The starting design is a 116-residue nanobody, modelled against a winged helix DNA-binding domain-containing protein from an Acidobacteriota bacterium. Every structure and binding outcome here comes from computation, not measurement.

Target: MLIVLQTGSGLFVDFDRHLTSSARLSIVAALVNNDRLSFTELKARTGLADGNLHIQTKKLEEHGYLIKTKAPRGGRSVTFFHLSTEGLGAFELHIRKLQRILDARVTLPMPVSRVEYQDASRVW

Starting nanobody: QVQLVESGGGLVRTGGSLRLSCAASGSDTSGLWFKWYRQAPGLQREWIATISTDGDTSYASSVEGRFTGSRENEETVYLYLNNLEPEDTAVYYCEVVHRDTGASYWGQGTQVTVSS

Predicted starting complex, target first:
């Protein structure tokens, strides 16, 4: 997804399409704050329905942002989800892209509630 | 710019094994992660494995336990296909993704044929 900022610098922001989904972004955000989560834990933190969570975690895994591992918990083998190095890096970059948009606001003239026209409509 | 060469495909009997390789070359081969896919005749391409830049692996449920991915170095990965079945007959593809740019590159594929 491409965003072109109308700044004096001509800043161009190209967002990662895997992170522009609210569902996938929520999954990644939950895993940034927690080393690993089971499916149930991830559902609780994201609020996603089971089918949607399954589909979105699969998409992230296939792309390479999310890894599944098995580890014991209470005598059972449980599947946990965690971010790959690539997934963590992609999220950090996504945040930096958002910060650049916010920083571009600092370089603009003082915001006003209305736009003052200085074009031909004012000649009249 | 990255070029990929898959190799190691061939004809094997049911229960047999193969090792596929995917080798990247070119001017910018640092920070690559690798993905394996397959496409059987008349079917859509299916993701089967991902091998991260750190060598961590993920597998589709259809191949988990039988296929093992490994990373030799930054430019080369293997996919070990064990206990092969006729349903594993497909063209196997490697994709690589560059961590810093998100650019992806594909190999031409290697044929695996499993006879009954």
């Amino acid at each position: 997804m491409l965003i072109v900022l109308q700044t004096g610098s001509g800043l161009f922001v190209d967002f990662d399409r895997h992170l522009t989904s609210s569902a996938r972004l929520s999954i990644v955000a939950a895993l940034v704050n927690n080393d690993r989560l089971s499916f149930t834990e991830l559902k609780a933190r994201t609020g996603l329905a089971d089918g949607n969570l399954h589909i979105q975690t699969k998409k992230l895994e296939e792309h390479g942002y999310l890894i599944k591992t098995k580890a014991p918990r209470g005598g059972r083998s449980v599947t946990f989800f965690h971010l790959s190095t690539e997934g963590l890096g992609a999220f950090e970059l996504h945040i930096r892209k958002l910060q650049r948009i916010l920083d571009a606001r600092v370089t603009l003239p003082m915001p006003v509630s209305r736009v003052e026209y200085q074009d031909a409509s004012r000649v009249w | 710019q990255v070029q990929l060469v898959e190799s190691g495909g061939g004809l094997v009997r049911t229960g047999g094994s193969l090792r596929l390789s995917c080798a990247a070359s070119g001017s910018d081969t640092s920070g690559l992660w690798f993905k394996w896919y397959r496409q059987a005749p008349g079917l859509q391409r299916e993701w089967i494995a991902t091998i991260s830049t750190d060598g961590d692996t993920s597998y589709a449920s259809s191949v988990e336990g039988r296929f093992t991915g490994s990373r030799e170095n930054e430019e080369t990965v293997y996919l070990y296909l064990n206990n092969l079945e006729p349903e594993d007959t497909a063209v196997y593809y490697c994709e690589v993704v560059h961590r810093d740019t998100g650019a992806s590159y594909w190999g031409q594929g290697t044929q695996v044929t499993v006879s009954s």

Numbering runs sequentially along each chain, with no antibody scheme. In the nanobody's CDR1, Trp33 rests against the target's His63, Tyr65 and Glu86 and hydrogen-bonds to the His63 backbone, while Lys35 touches His63 and bonds to the Glu62 backbone. Framework residue Trp47 lies against the target's helical Glu61 and Glu62. In CDR2, Thr50 bonds to the target's Glu62 backbone, Thr53 to Glu86 and Asp54 to Thr85, while Asp56 touches Ile67 and Ser58 touches Glu61.

All mutations are in the nanobody. Each candidate is built on the running best, initially this design, and compared with it.

Would ordering Thr53→Pro/Asp56→Glu give me a better predicted binder than I have now?

Result: No, a far worse one. The model cannot place it reliably. Thr53 bonds to the target's Glu86 through both backbone and side chain, and proline has neither a backbone NH nor a hydroxyl. That is a plausible cause, though the change beside the target's Ile67 is not tested separately here.

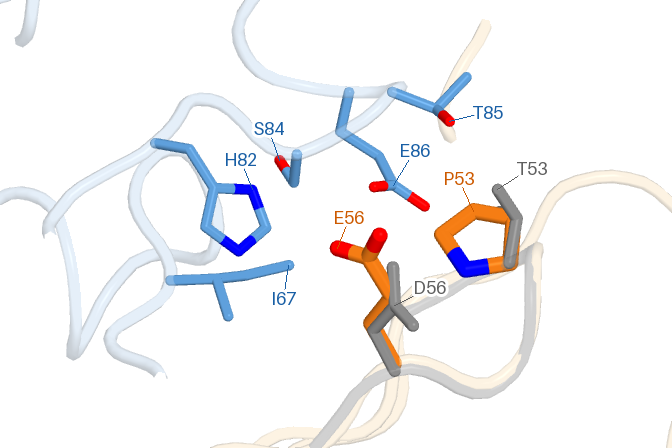
Thr53→Pro/Asp56→Glu laid onto the earlier pose near target Ile67, Thr85 and Glu86, with old side chains gray, new ones orange and target residues blue. Dashes in these pictures mark polar contacts in a single prediction; the text counts only contacts that most of the models share.

Where is the Trp33→Arg candidate predicted to land relative to the running best?

Result: Far below it. No dependable pose emerges. Tryptophan spreads a broad ring across the target's His63, Tyr65 and Glu86, and in this background a flexible, charged arginine appears unable to stand in.

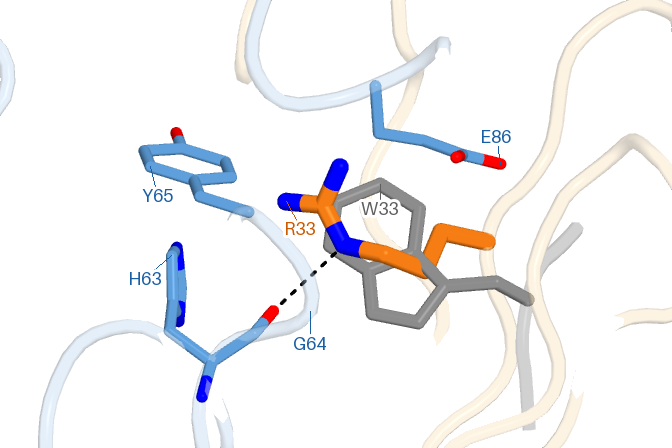
Trp33→Arg beside target His63, Tyr65 and Glu86.

Compared with the running best, does Trp33→Gly/Asp56→Glu improve predicted binding?

Result: No, it declines sharply. The docking becomes uncertain. Glycine removes the whole ring that meets the target's His63 and Tyr65, probably leaving a gap, although the second mutation prevents firm attribution.

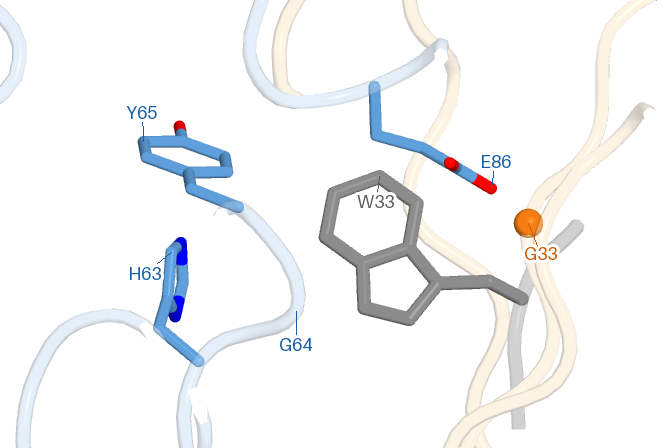
Trp33→Gly beside target His63, Tyr65 and Glu86.

Would ordering Thr53→Asn/Ser58→Gly get me a better predicted binder?

Result: No, a worse one. The model settles on no trustworthy arrangement. Asparagine changes the shape and bonding geometry facing the target's Glu86, and glycine deletes the side chain beside Glu61. Either could be responsible.

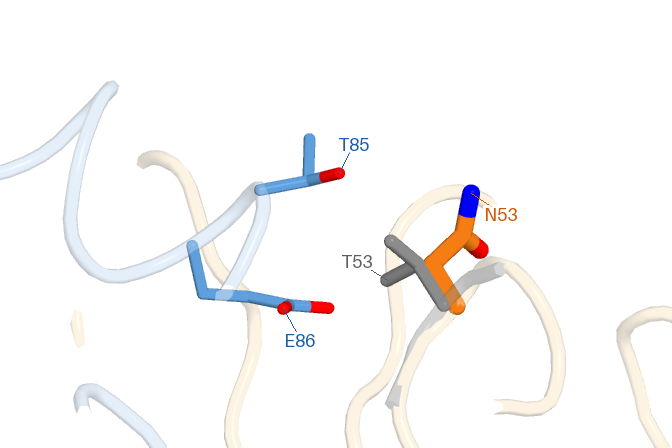
Thr53→Asn laid onto the earlier pose, near target Thr85 and Glu86.

Where does Asp56→Glu alone land in the predictions?

Result: Above the running best. Glu56 keeps the contact with the target's Ile67 and adds a hydrogen bond to His82, both on strands. The extra methylene probably lets it reach this surface more comfortably. Glu56 is carried forward, and its success points to Pro53 and Gly33 as the trouble in the earlier pairs.

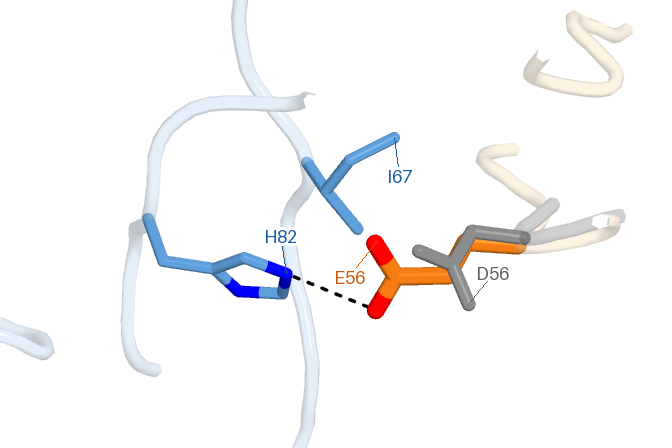
Asp56→Glu with target Ile67 and His82.

Does the Ser58→Arg version have improved predicted binding to the target?

Result: No, binding declines steeply. In the running best, Ser58 sits against the target's Glu61 and hydrogen-bonds to it. Arginine might seem a natural partner for glutamate, yet it yields no credible pose, perhaps because it is too long for the space.

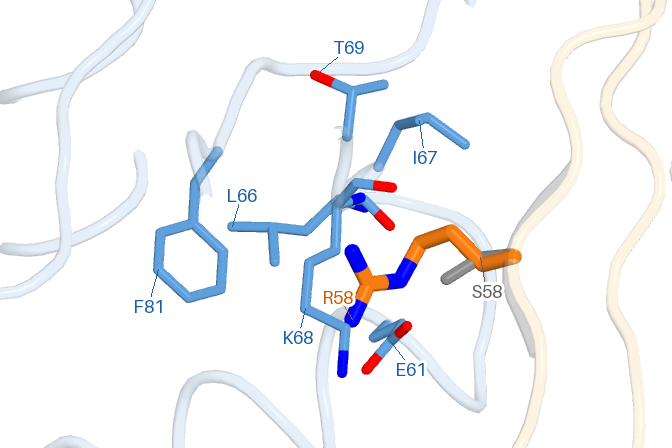
Ser58→Arg laid onto the earlier pose, near target Glu61, Leu66 and Ile67.

If I order Lys35→Tyr/Glu56→Leu, should I expect a better binder?

Result: No, a much worse one is predicted. Its placement is unresolved. Tyrosine puts a rigid ring where slender lysine reaches the target's Glu62 backbone and His63, while leucine cannot hydrogen-bond to His82. This pair alone cannot show which matters more.

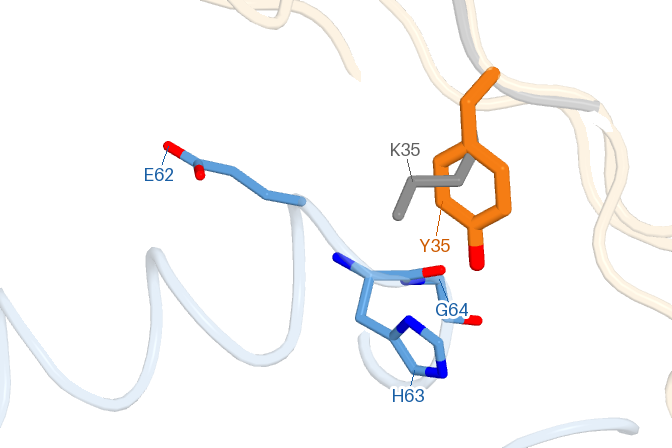
Lys35→Tyr laid onto the earlier pose, near target Glu62, His63 and Gly64.

Where does the model put Thr53→Leu/Tyr59→Ser relative to the running best?

Result: Above it. Leu53 gives up threonine's side-chain bond to the target's Glu86, but keeps the backbone bond and lies against both Thr85 and Glu86. Nearby in CDR2, Tyr59 only grazes the target's Glu61, and Ser59 makes no lasting contact. Nonpolar packing at 53 may help, but neither mutation is isolated. Both are carried forward.

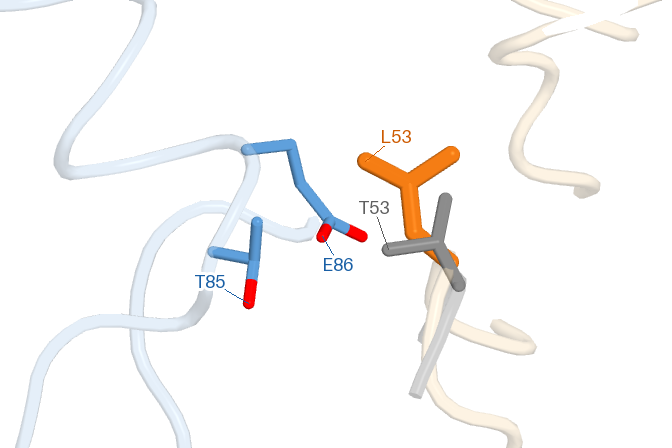
Thr53→Leu with target Thr85 and Glu86.

Against the running best, is predicted binding improved by Trp33→Gln/Glu56→Gly?

Result: No, it falls a long way. No convincing complex forms in the model. Glutamine can hydrogen-bond but lacks the broad face that covers the target's His63 and Tyr65, and glycine leaves no side chain to meet Ile67. Both losses may contribute.

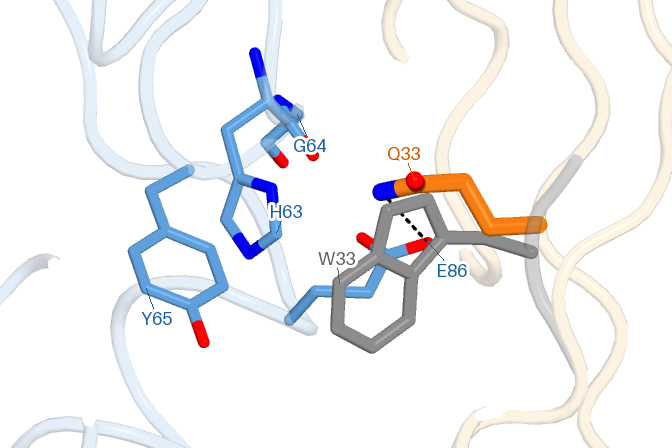
Trp33→Gln beside target His63, Tyr65 and Glu86.

Would ordering Trp33→Arg, now alongside Leu53, Glu56 and Ser59, give me a better predicted binder?

Result: No, a far worse one. The pose is again unreliable, suggesting that this version still depends on the ring's contacts with the target's His63, Tyr65 and Glu86.

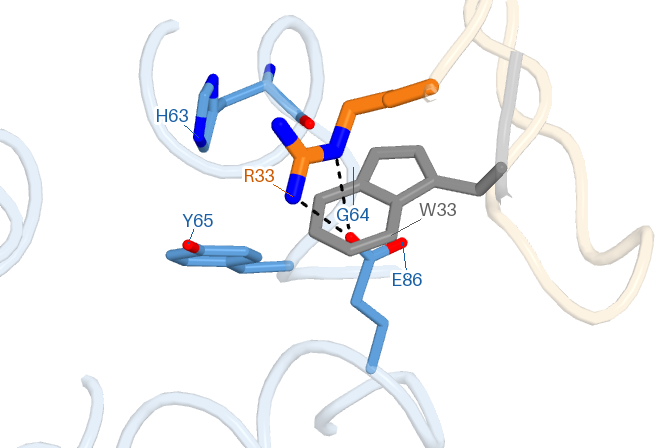
Trp33→Arg with target His63, Gly64, Tyr65 and Glu86.

Where is Ser52→Thr/Leu53→Ile expected to land?

Result: Above the running best. In CDR2, Ser52 only brushes the target's Glu86, whereas Thr52, with its added methyl, nestles against Ile67, Ser84 and Glu86. Ile53 keeps the backbone bond and packing with Glu86 but no longer leans on Thr85. The fuller fit at 52 is a likely contributor, though it is not tested alone. Both mutations are kept.

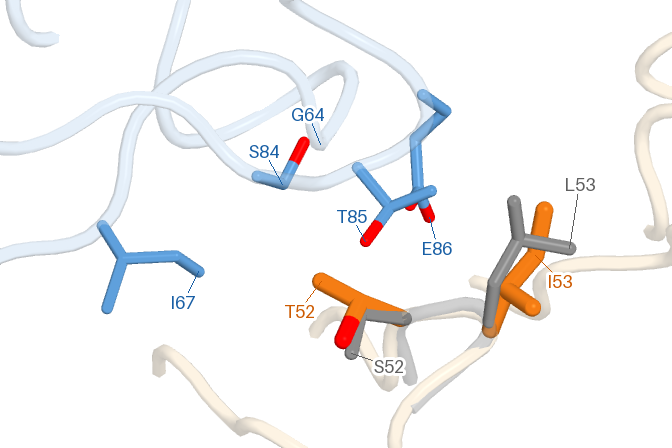
Ser52→Thr/Leu53→Ile with target Ile67, Ser84, Thr85 and Glu86.

Does the Ile53→Val/Asp54→Thr version improve on the running best's predicted binding?

Result: No, binding declines greatly. Val53 meets the target's Glu86 as isoleucine does. However, Thr54 only skims the target's Thr85, to which aspartate hydrogen-bonds, and the nanobody's Thr52 loses touch with Ser84. The contacts implicate the missing carboxylate at 54 without clearing valine.

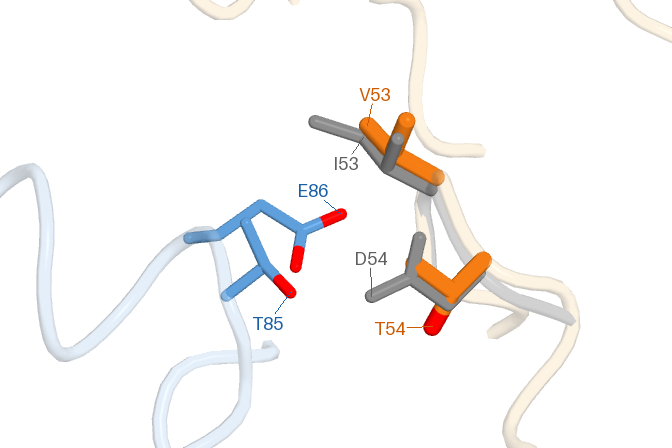
Ile53→Val/Asp54→Thr with target Thr85 and Glu86.

Would Ile53→Asn/Val97→Ser be a better binder to order, going by the prediction?

Result: No, a much worse one. The nanobody docks differently, with the Asn53 backbone bonding to the target's Asp50 instead of Glu86. In CDR3, Val97's faint contact with the target's His63 disappears with serine. Both candidates carrying Asn53 lose ground, but each has a second mutation.

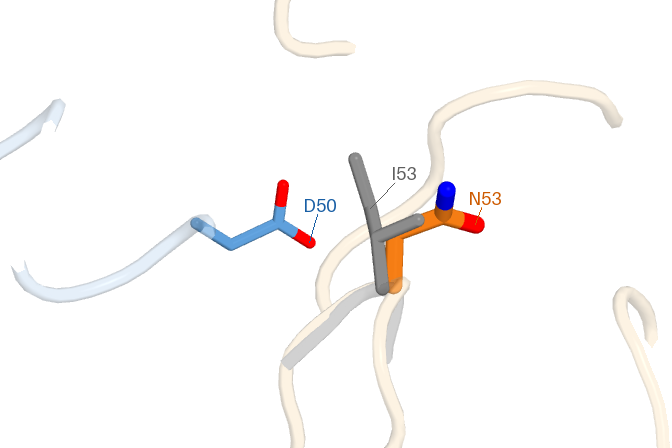
Ile53→Asn near target Asp50, with the old binder laid onto the new pose.

Where does Ser58→Asp land relative to the running best in the model?

Result: Far below it. Serine's hydrogen bond and packing with the target's Glu61 vanish, the pose changes, and Asp58 finds no stable partner. Repulsion between carboxylates is plausible. Since arginine also fares poorly, the position seems to suit something small and neutral.

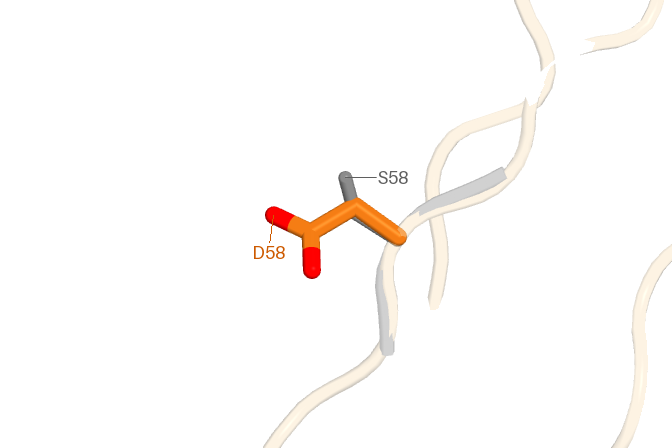
Ser58→Asp with the old binder laid onto the new pose, and no target residue near enough to draw.

Is binding predicted to improve with Thr50→Ile?

Result: No, it drops sharply. Threonine's hydroxyl bonds to the target's Glu62 backbone, which isoleucine's side chain cannot do. The nanobody takes another pose, where Ile50 merely grazes the target's Leu93. That hydroxyl probably helps fix the original orientation.

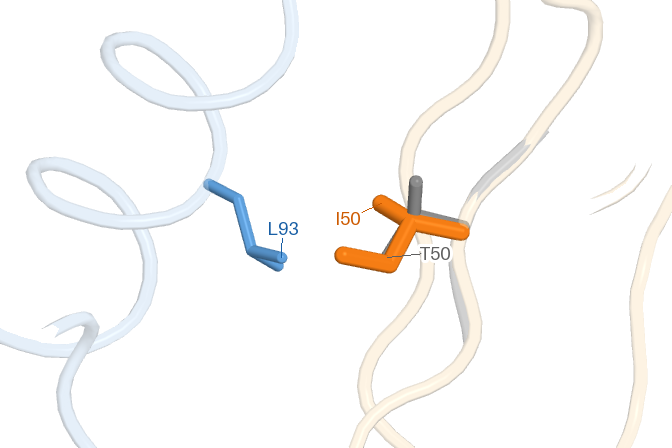
Thr50→Ile near target Leu93, with the old binder laid onto the new pose.

Would ordering Trp33→Thr/Glu56→Leu give me a better predicted binder than I have now?

Result: No, a far worse one. Thr33 bonds to the target's Glu86 but abandons His63 and Tyr65. Leu56 keeps the target's Ile67 but loses His82. The nanobody's Lys35 also stops packing on His63, Trp47 loses its bond to the Glu62 backbone, and Thr52 leaves Ser84. A small residue at 33 may loosen its neighbours, though this pair cannot prove it.

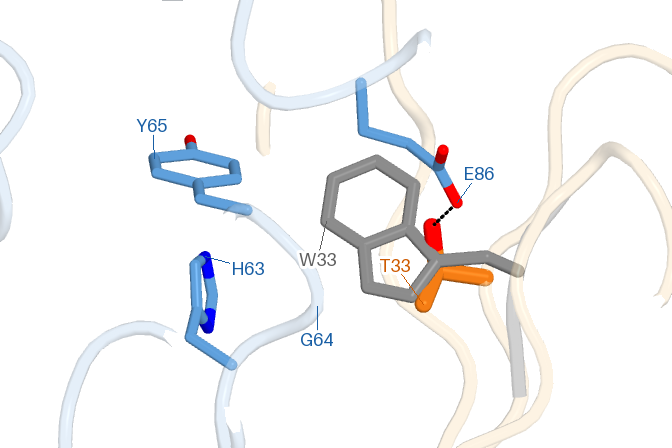
Trp33→Thr beside target His63, Tyr65 and Glu86.

Where does the prediction place Trp33→Leu?

Result: Below the running best. Leucine only brushes the target's His63, Gly64 and Glu86, and cannot bond to the His63 backbone. The nanobody's Lys35 trades His63 for the Glu62 backbone, Trp47 loses its bond there while picking up the target's Lys58, and Thr52 gains Gly64. Hydrophobicity alone seems insufficient without reach and a hydrogen-bond donor.

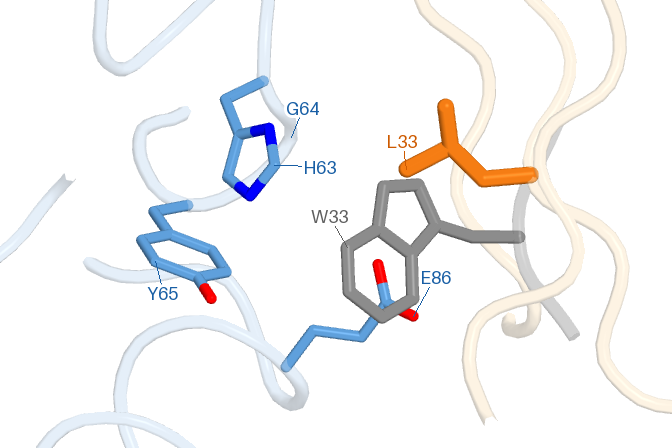
Trp33→Leu with target His63, Gly64 and Glu86.

With Thr52 and Ile53 now in place, does Trp33→Arg improve predicted binding?

Result: No, binding is on a par. Arg33 keeps the packing and backbone bond with the target's His63 and forms a salt bridge with Glu86, though it misses Tyr65. The nanobody's Thr52, Asp54 and Glu56 gain packing on Gly64, Thr85 and Ser84 respectively, while Lys35 loses His63 and Trp47 its Glu62 bond. Perhaps the revised CDR2 steadies the pose enough to accommodate arginine, which the earlier backgrounds do not. Trp33 stays.

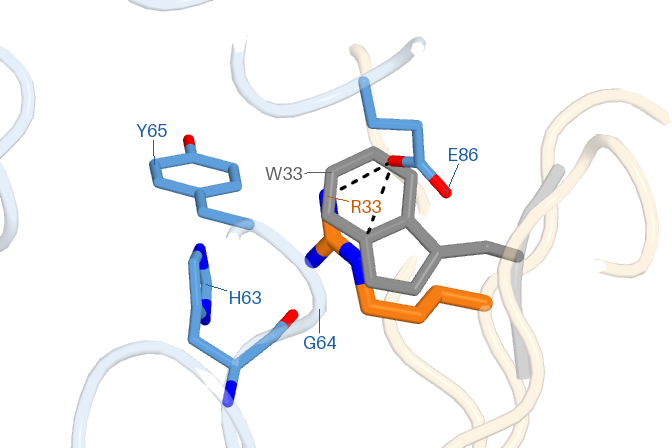
Trp33→Arg among target His63, Gly64, Tyr65 and Glu86.

Would ordering Glu56→Leu alone give me a better predicted binder?

Result: No, a roughly equivalent one. Leucine still rests on the target's Ile67, but the His82 bond goes, as does the contact between the nanobody's Thr52 and the target's Ser84. The His82 bond therefore looks dispensable here, and a side chain long enough to sit well on Ile67 may matter more. This also shifts suspicion to Tyr35 and Thr33 in the earlier pairs with Leu56. Glu56 stays.

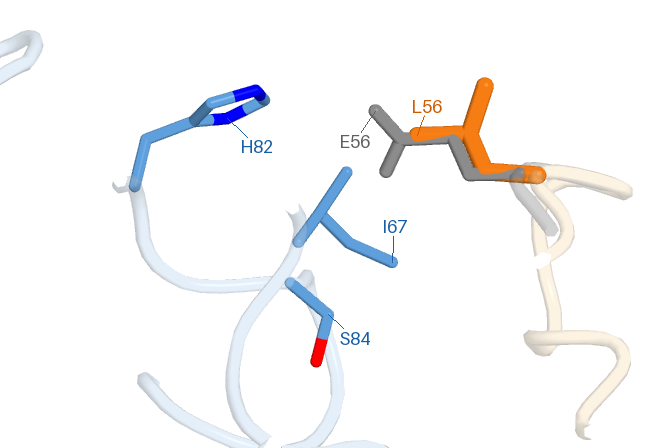
Glu56→Leu with target Ile67, His82 and Ser84.

The overall best design carries Ser52→Thr/Thr53→Ile/Asp56→Glu/Tyr59→Ser. It is predicted to bind far better than the start, with moderate confidence in the modelled interface.

Final nanobody: QVQLVESGGGLVRTGGSLRLSCAASGSDTSGLWFKWYRQAPGLQREWIATITIDGETSSASSVEGRFTGSRENEETVYLYLNNLEPEDTAVYYCEVVHRDTGASYWGQGTQVTVSS

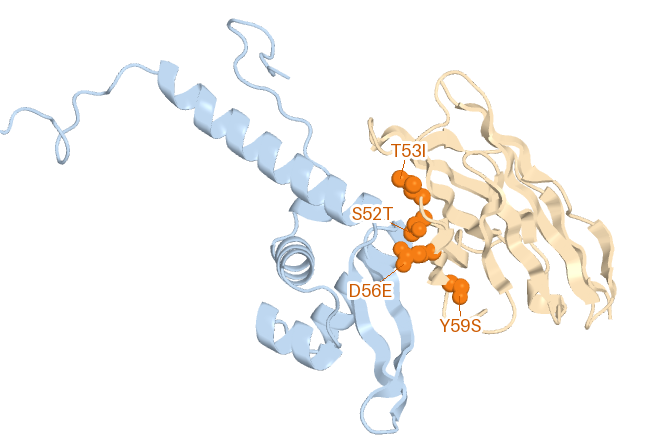
The whole final complex, with the target pale blue, the nanobody pale orange and the side chains that differ from the start as orange spheres.

For this target, the predictions favor a large side chain at nanobody position 33 that both covers the target's His63 and donates a hydrogen bond to its backbone. Tryptophan is the dependable choice, and arginine matches it only once Thr52 and Ile53 are present. Along the target's Glu61 to His63, they favor keeping the nanobody's Lys35, the hydroxyls of Thr50 and Ser58, and Trp47, which is never varied here.

Around the target's Ser84 to Glu86, they favor threonine at 52, isoleucine or leucine at 53 with its backbone free to bond to Glu86, and aspartate at 54 facing Thr85, although this evidence comes from paired mutations. At 56, glutamate or leucine serves against the target's Ile67. Position 59 needs no target contact.

The predictions disfavor smaller residues at 33, isoleucine at 50, and arginine or aspartate at 58. Less directly, they also argue against tyrosine at 35, proline or asparagine at 53, and threonine at 54.